# Substitutions in a nanobody against an N-acetyltransferase domain-containing protein

Target, an N-acetyltransferase domain-containing protein: MIIVSTDKSKLNVPFIQNFLKDIYWAAGRTIDEVQTTIDASFCFGIYLDDEQVGFARVVTDYVVFAYLMDVFIDEEYRGKGYSSILIDAMMKEPQLQQVKIWRLATSDAHFLYEKFGFTALAHPEKMMEKVIK

Starting nanobody, numbered sequentially rather than by an antibody scheme: EVQLVESGGGVVQPGGSLRLSCAASGFIVEDYAMSWVRQAPGKGPEWVSSILAVGDTTYYADSVKGRFTISRDNSKNTLYLQMNSLRPEDTALYYCARESDGPDGVLDKSSQGTLVTVSS

Here is the predicted structure of the unmutated complex.
């Protein structure tokens, strides 16, 4: 049975850290850093028969802005649409319905997020970043 | 070798219907999330519809919702797109694609495309 849950007590933090430490956009995160990011975020786990098979987190103020981060599905379960189920549940989450702006970055999964109304930035020239090295 | 071969395109009048087929070999369509993508002349690719491997859940772009139906026939290992109430803006090259083994629904195999032209 496939379940998406926002209950942080169900999250398998070692499982999440093990995936994130080797992923190019999350490389080098320790288990303590992962826990800190979980504590500071609105999190989603996706479960098959009580086994966690994926994760996502949202950095948000619940009113204006949400940034979608650390979305993954365990490689054993990929290609079947579990990521779509996860994002669909996230977009329907009652606690996030007041958020006006959702953003994310993706290298190659644009079609996934397009299913849920994400588009390229209307005004990319207005976005700035500072990278701390 | 993974292959996707589509057919069923053609010229149709506005309000008409077409059914696209996408026959797969080298993998089982039932085991993968599958999508239709279209590309209008001079435009980038536009996602049209998906059917998931889990739960047979379907998703549609707002522009086609209520007019297009994605389905599959597992006995023929074939994906379909039924297109009704066609409009001139539906004119495009239509591809079928398989979701990859990657984490975020990346499309990794696609067909060559079949042209749908909606004009009077």
């Amino acid at each position: 049975m496939i379940i998406v849950s926002t209950d942080k007590s169900k999250l398998n933090v070692p499982f999440i850290q093990n995936f994130l430490k080797d992923i190019y956009w999350a490389a080098g995160r320790t288990i303590d850093e992962v826990q800190t990011t979980i504590d500071a975020s609105f999190c989603f786990g996706i479960y098959l028969d009580d086994e966690q098979v994926g994760f996502a987190r949202v950095v948000t103020d619940y009113v204006v802005f949400a940034y979608l981060m650390d979305v993954f599905i365990d490689e054993e379960y990929r290609g079947k649409g579990y990521s779509s189920i996860l994002i669909d549940a996230m977009m329907k989450e009652p606690q996030l319905q007041q958020v006006k702006i959702w953003r994310l970055a993706t290298s190659d999964a644009h079609f996934l997020y397009e299913k849920f109304g994400f588009t390229a930035l209307a005004h990319p020239e207005k976005m700035m970043e500072k990278v701390i090295k | 070798e993974v292959q996707l071969v589509e057919s069923g395109g053609g010229v149709v009048q506005p309000g008409g219907s077409l059914r696209l087929s996408c026959a797969a070999s080298g993998f089982i369509v039932e085991d993968y999330a599958m999508s239709w993508v279209r590309q209008a002349p001079g435009k980038g690719p536009e996602w049209v519809s998906s059917i998931l491997a889990v739960g047979d859940t379907t998703y549609y772009a707002d522009s086609v919702k209520g007019r297009f139906t994605i389905s599959r026939d597992n006995s023929k290992n074939t994906l379909y797109l039924q297109m009704n109430s066609l409009r001139p803006e539906d004119t495009a090259l239509y591809y079928c694609a398989r979701e990859s083994d990657g984490p975020d629904g990346v499309l990794d195999k696609s067909s060559q495309g079949t042209l749908v032209t909606v004009s009077s």

All structures and binding effects here were computed, not measured.

## Y32D+V54T+P103A

Binder Y32 rested against target G79, while P103 only grazed target R78. V54 contacted target I2, K80, Y82 and I85, sharing a backbone hydrogen bond with K80. Relative to the starting nanobody, this variant's predicted affinity was lowered, so the start remained the working design.

T54 kept only target Y82, D32 made little contact, and binder S100 lost its backbone bond to target G79. A hydroxyl may have suited the greasy patch around binder position 54 poorly, though no substitution was isolated.

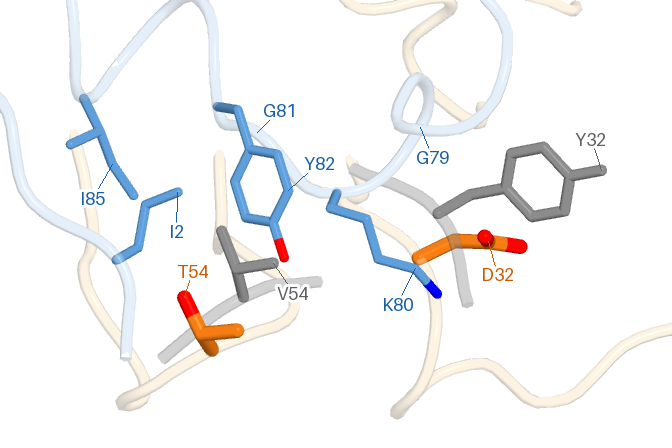
V54T and Y32D near target G79, K80, Y82 and I85, with old side chains gray, new ones orange and target residues blue. Dashes in these pictures mark polar contacts in a single prediction; a bond that most other predictions lack is treated as absent in the text.

## D101L+L107I

Binder D101 lay at the fringe of target R78 and G79, and L107 leaned on target F111. Compared with the working design, the pair produced looser predicted binding and was dropped.

L101 reached target G79, and both I107 and binder S35 touched target F111, but binder Y59 lost target F116. Leucine may have been a poor partner for the target loop's polar backbone.

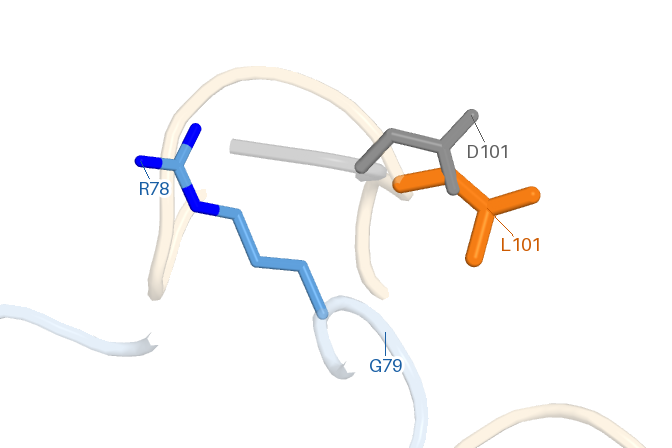
D101L beside target R78 and G79.

## A53W+G102Y

Binder A53 sat against target K80, bonded backbone to backbone, and G102 brushed target R78. Under these substitutions, computed affinity went down sharply, and neither was kept.

The complex could not be modelled reliably. Two aromatic rings in place of tiny residues may simply have needed too much room.

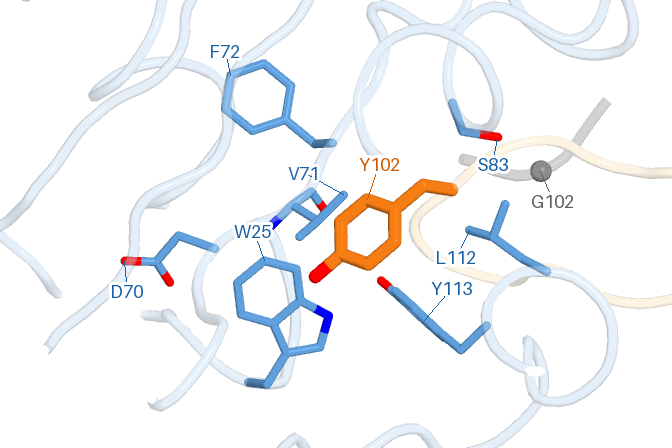
G102Y laid onto the earlier design's pose, near target W25, V71, F72 and L112.

## V54I+V106G+L107I

Binder V54 occupied the patch around target Y82 and I85, V106 touched target D108 and A109, and L107 met target F111. With these substitutions, binding was expected to be better, and the variant became the working design.

The pose shifted. G106 formed a backbone hydrogen bond with target D108, I54 contacted target K80, Y82 and I85, and I107 stayed on target F111. Binder Y59 gained target K115, and binder D101 gained target I73 and R78. Glycine may have let the loop settle closer, but the credit belonged to the set.

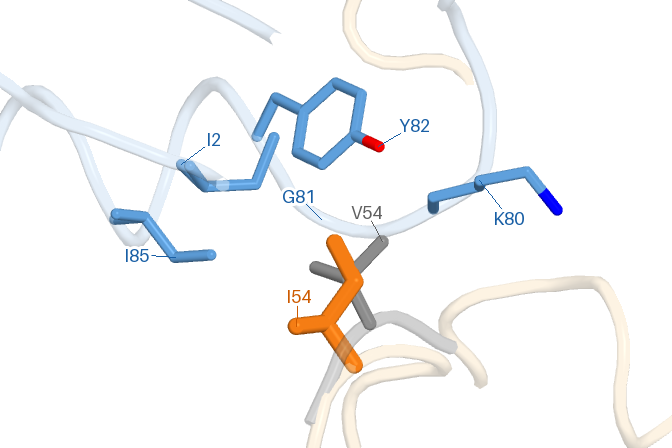
V54I among target I2, K80, Y82 and I85.

## S50E+P103L+G106W

Binder S50 hydrogen-bonded to target K115, P103 lay against target F19, I23 and W25, and G106 bonded to target D108. What followed from replacing them was a predicted impairment, so the working design stood.

The new contacts looked attractive: E50 formed a salt bridge with target K115, L103 added target F72, and W106 reached target F111, L112 and K115. However, binder W47, L52 and I54 lost target E114, S84 and K80, respectively. The added bulk perhaps unseated the rest of the interface.

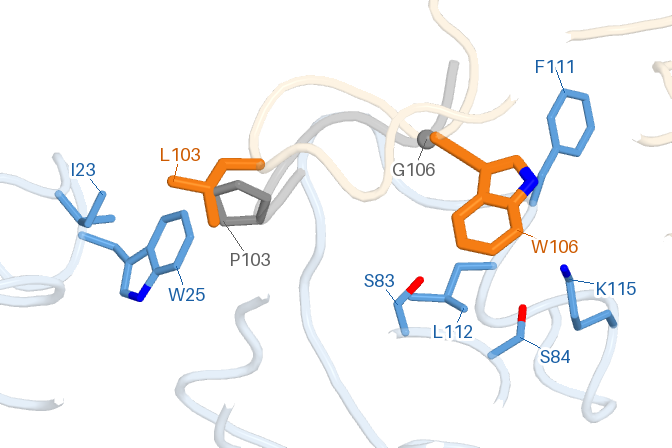
P103L and G106W with target I23, W25, F111, L112 and K115.

## G102P+P103L+G106I

Binder G102 hardly touched target R78, P103 covered target F19, I23 and W25, and G106 held the backbone of target D108. Modelled affinity was greatly lowered relative to the working design, and the variant was discarded.

No trustworthy pose emerged. Replacing both glycines while moving the proline may have restricted the loop to unsuitable shapes.

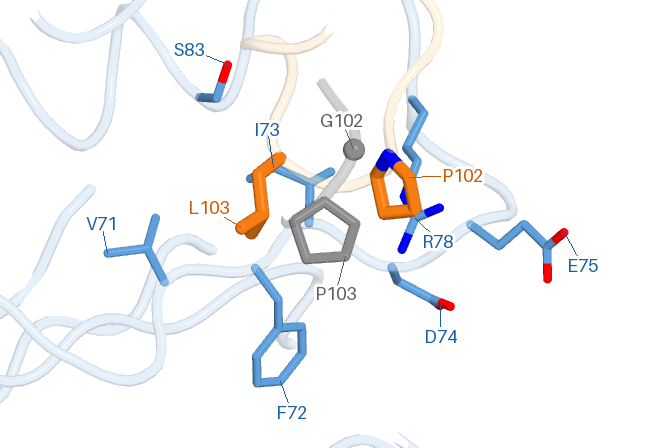
P103L and G102P laid onto the earlier design's pose, near target V71, F72, I73 and R78.

## L52P+I54Y

Binder L52 nestled against target G81, S84 and I85, next to I54 on target K80, Y82 and I85. The pair produced looser predicted binding than the working design and was not retained.

P52 kept only target I85, and Y54 scarcely reached target K80. Hydrogen bonds from binder S50 to target K115 and binder Y59 to target D88 disappeared. Proline plausibly removed useful packing and distorted the neighbouring backbone.

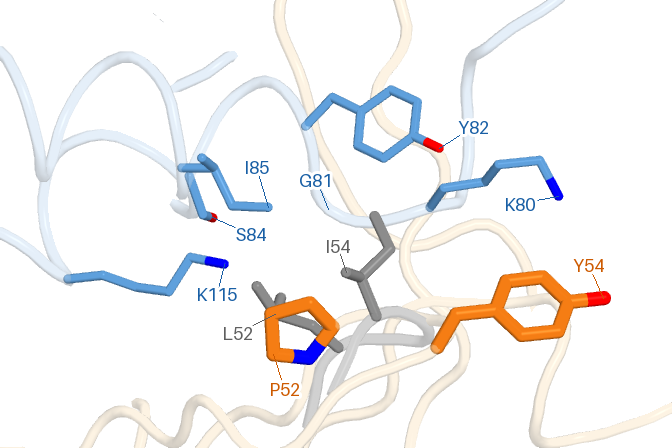
L52P and I54Y facing target K80, G81, S84 and I85.

## S100I+P103S

Binder S100 shared a backbone hydrogen bond with target G79, and P103 sat on target F19, I23 and W25. Under this pair, predicted affinity went down, leaving the working design unchanged.

I100 lost that bond, and S103 traded target I23 for F72. Binder D101 and G106 also lost their bonds to target K80 and D108, suggesting a disturbance along the whole binder loop.

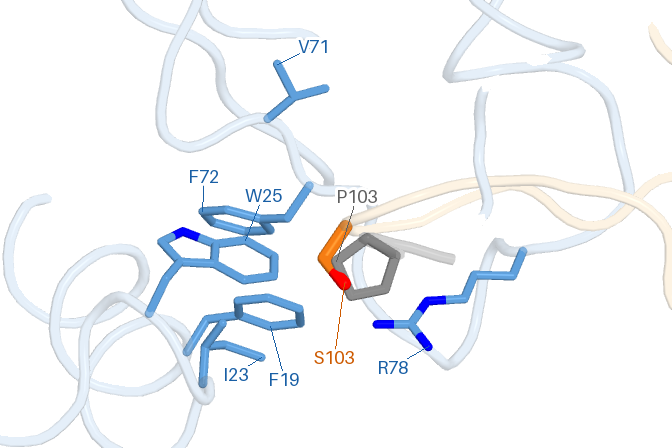
P103S near target F19, I23, W25 and F72.

## S35I+L52D+P103M

Binder S35 skimmed target F111, L52 contacted target G81, S84 and I85, and P103 met the patch around target W25. A large predicted impairment followed, and the variant was set aside.

I35 packed against target F111, D52 paired with target K115, and M103 touched target I23, W25 and R78. Meanwhile, binder S50, Y59 and S100 lost their hydrogen bonds to the target. The new salt bridge probably could not repay those losses and the missing leucine packing.

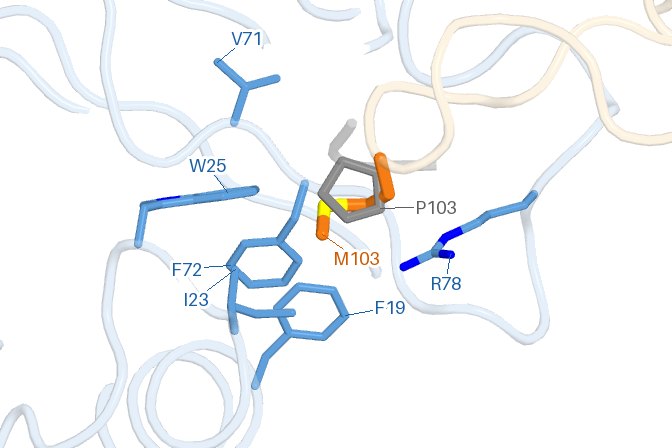
P103M near target F19, I23, W25 and R78.

## I54Y+I107M

Binder I54 touched target K80, Y82 and I85, and I107 touched target F111. With both replaced, binding was expected to be better, making this the working design.

Y54 lay against target K80 and hydrogen-bonded to it, while M107 kept target F111. Either the new bond or a better fit from flexible methionine could have helped. I54Y had made no such bond alongside L52P, so its value may depend on its neighbours.

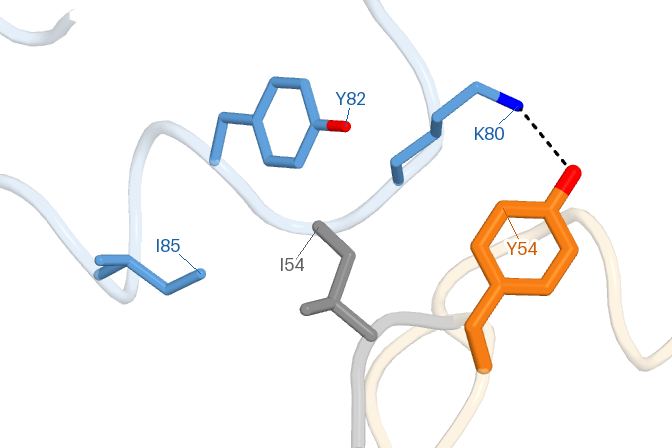
I54Y beside target K80, Y82 and I85.

## A33D+D104K

Binder A33 made a backbone hydrogen bond with target G79, and D104 contacted target Y24. Relative to the new working design, computed affinity was lowered severely, and both substitutions were dropped.

The pose was too uncertain to read. Aspartate may have been unwelcome so near the target backbone, or the charge reversal at binder position 104 may have been costly.

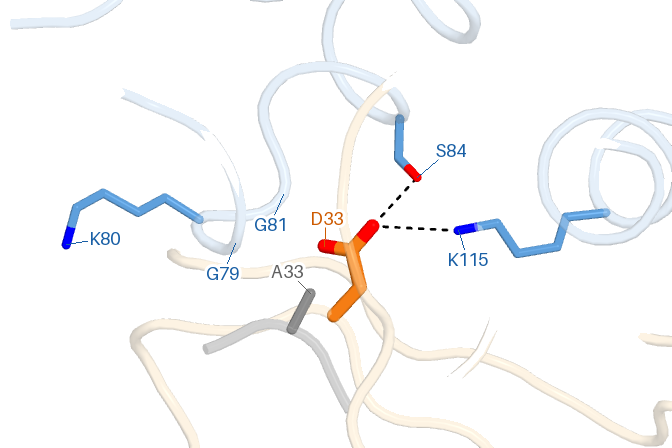
A33D near target G79, K80 and G81.

## S100D+D101R+G105D

Binder S100 bonded to target G79, and G105 grazed target D108 and A109. By now, binder D101 hydrogen-bonded to the backbone of target G79, K80, G81 and S83, and to the S83 side chain. The variant produced far looser predicted binding and was rejected.

No dependable pose was found. A pocket of backbone amides typically welcomes a carboxylate, so arginine was a plausible culprit, although the added aspartates could also have hurt.

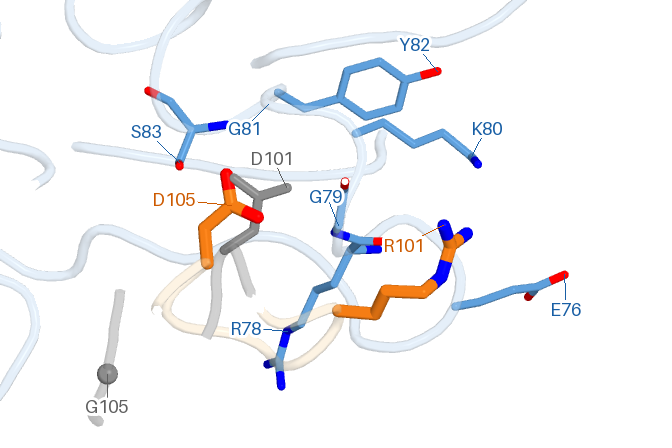
D101R and G105D laid onto the earlier design's pose, with target R78, G79, K80, G81 and S83.

## A53R

Binder A53 was tucked against target K80, their backbones hydrogen-bonded. Under this single substitution, modelled affinity went down steeply, so alanine stayed.

R53 made only marginal contact with target K80. Binder D31 lost its bond to that lysine, binder Y54 its packing there, and binder V37 its contact with target F111. As the A53W variant had suggested, this position probably needed a small side chain.

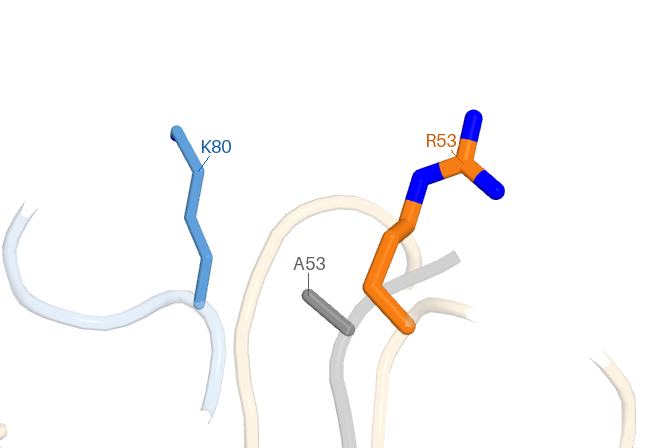
A53R beside target K80.

## Y32T

Binder Y32 rested on target G79. With threonine there, binding was expected to be comparable, and the working design kept tyrosine.

T32 barely reached target G79, which suggested that the ring's contact contributed little.

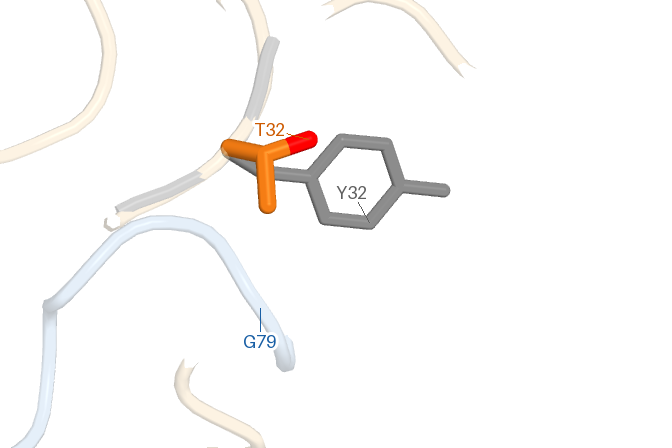
Y32T beside target G79.

## D31Y+Y59R+P103L

Binder D31 bonded through its backbone to target K80, and P103 touched target I23 and W25. Y59 spanned target S84, D88, K115 and F116, hydrogen-bonding to D88. The predicted result was a severe impairment, and nothing was carried forward.

The binder could not be placed with confidence. Swapping the well-connected tyrosine for a positive charge near target K115 was one possible cause.

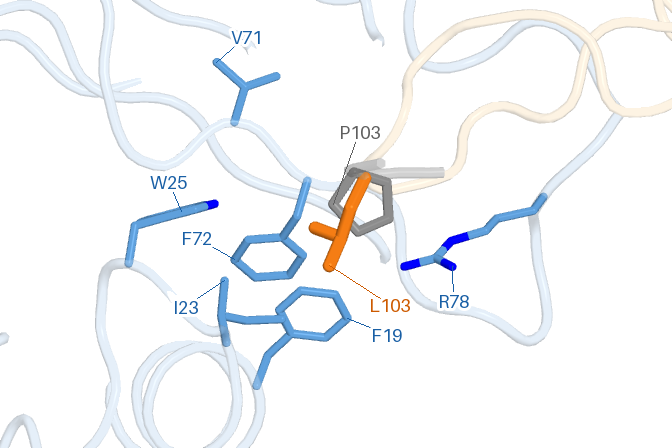
P103L near target F19, I23 and W25.

## P103I

Binder P103 lay against target I23 and W25. With isoleucine, predicted affinity was neither appreciably raised nor lowered, and proline remained.

I103 kept both contacts and added target F19, while binder V37 lost target F111. Apparently another hydrophobic side chain could serve here without proline's rigidity.

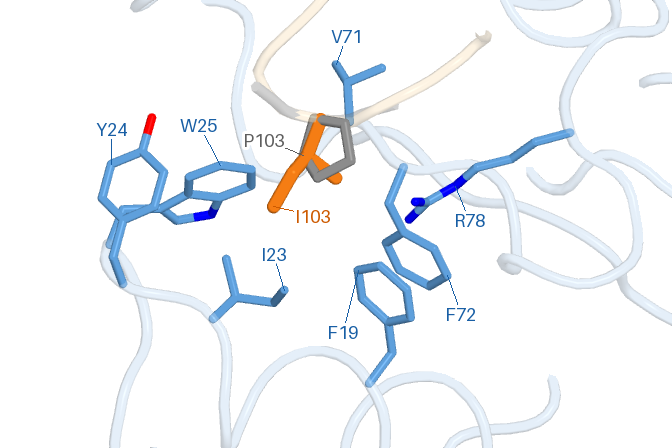
P103I among target F19, I23, Y24 and W25.

## G102P

Binder G102 only brushed target R78 and A109. Compared with the working design, proline produced tighter predicted binding and was adopted.

P102 packed against target V71, S83 and L112 and formed a backbone hydrogen bond with target I73. Binder D104 gained a salt bridge with target R78, although binder S100 lost its bond to target G79, and binder D101 those to target K80 and G81. Proline likely filled a small hollow and steadied the loop. Its earlier poor showing may have reflected the accompanying P103L+G106I or the different background.

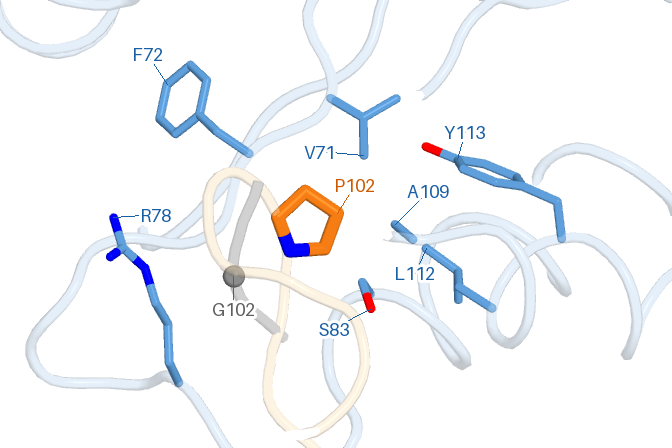
G102P among target V71, R78, S83 and L112.

## What this target wants from a binder

The best design carried V54Y+G102P+V106G+L107M and was predicted to bind far better than the start, with a confidently modelled interface.

Final sequence: EVQLVESGGGVVQPGGSLRLSCAASGFIVEDYAMSWVRQAPGKGPEWVSSILAYGDTTYYADSVKGRFTISRDNSKNTLYLQMNSLRPEDTALYYCARESDPPDGGMDKSSQGTLVTVSS

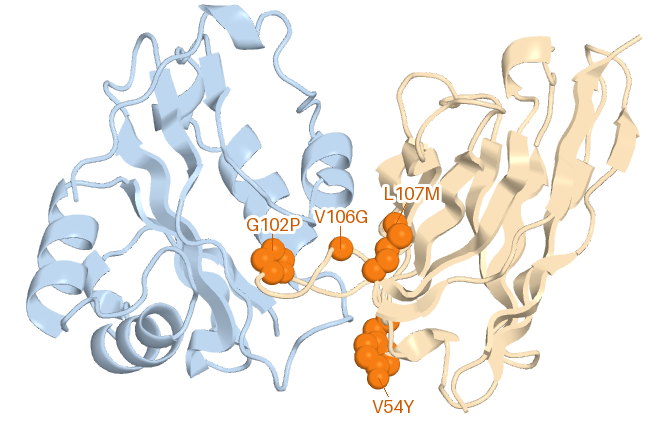
The whole final complex, with the target pale blue, the binder pale orange and side chains that differ from the start as orange spheres.

The predictions favored a close backbone fit to the target loop around G79 and K80, made by binder D31, A33 and A53, with position 53 kept small. Nearby, they favored hydrophobic binder L52 on target I85, Y59 bonded to target D88, and S50 and E99 as partners for target K115. Binder V37, P45, W47 and M107 gave target F111 a nonpolar surround.

In the binder's long loop, the preferred arrangement was a carboxylate at 101 against the target backbone, proline at 102, a hydrophobic residue at 103 by target I23 and W25, an acid at 104 by target R78, and glycine at 106. Binder position 32 tolerated threonine. Y54 was no longer among the binder's final contacts, so its own contribution remained uncertain.

The predictions disfavored bulk at binder position 53 and, with less certain blame, proline or aspartate at 52, aspartate at 33, arginine at 59 or 101, and large residues at 106. New contacts often failed to improve predicted binding when established ones were lost elsewhere.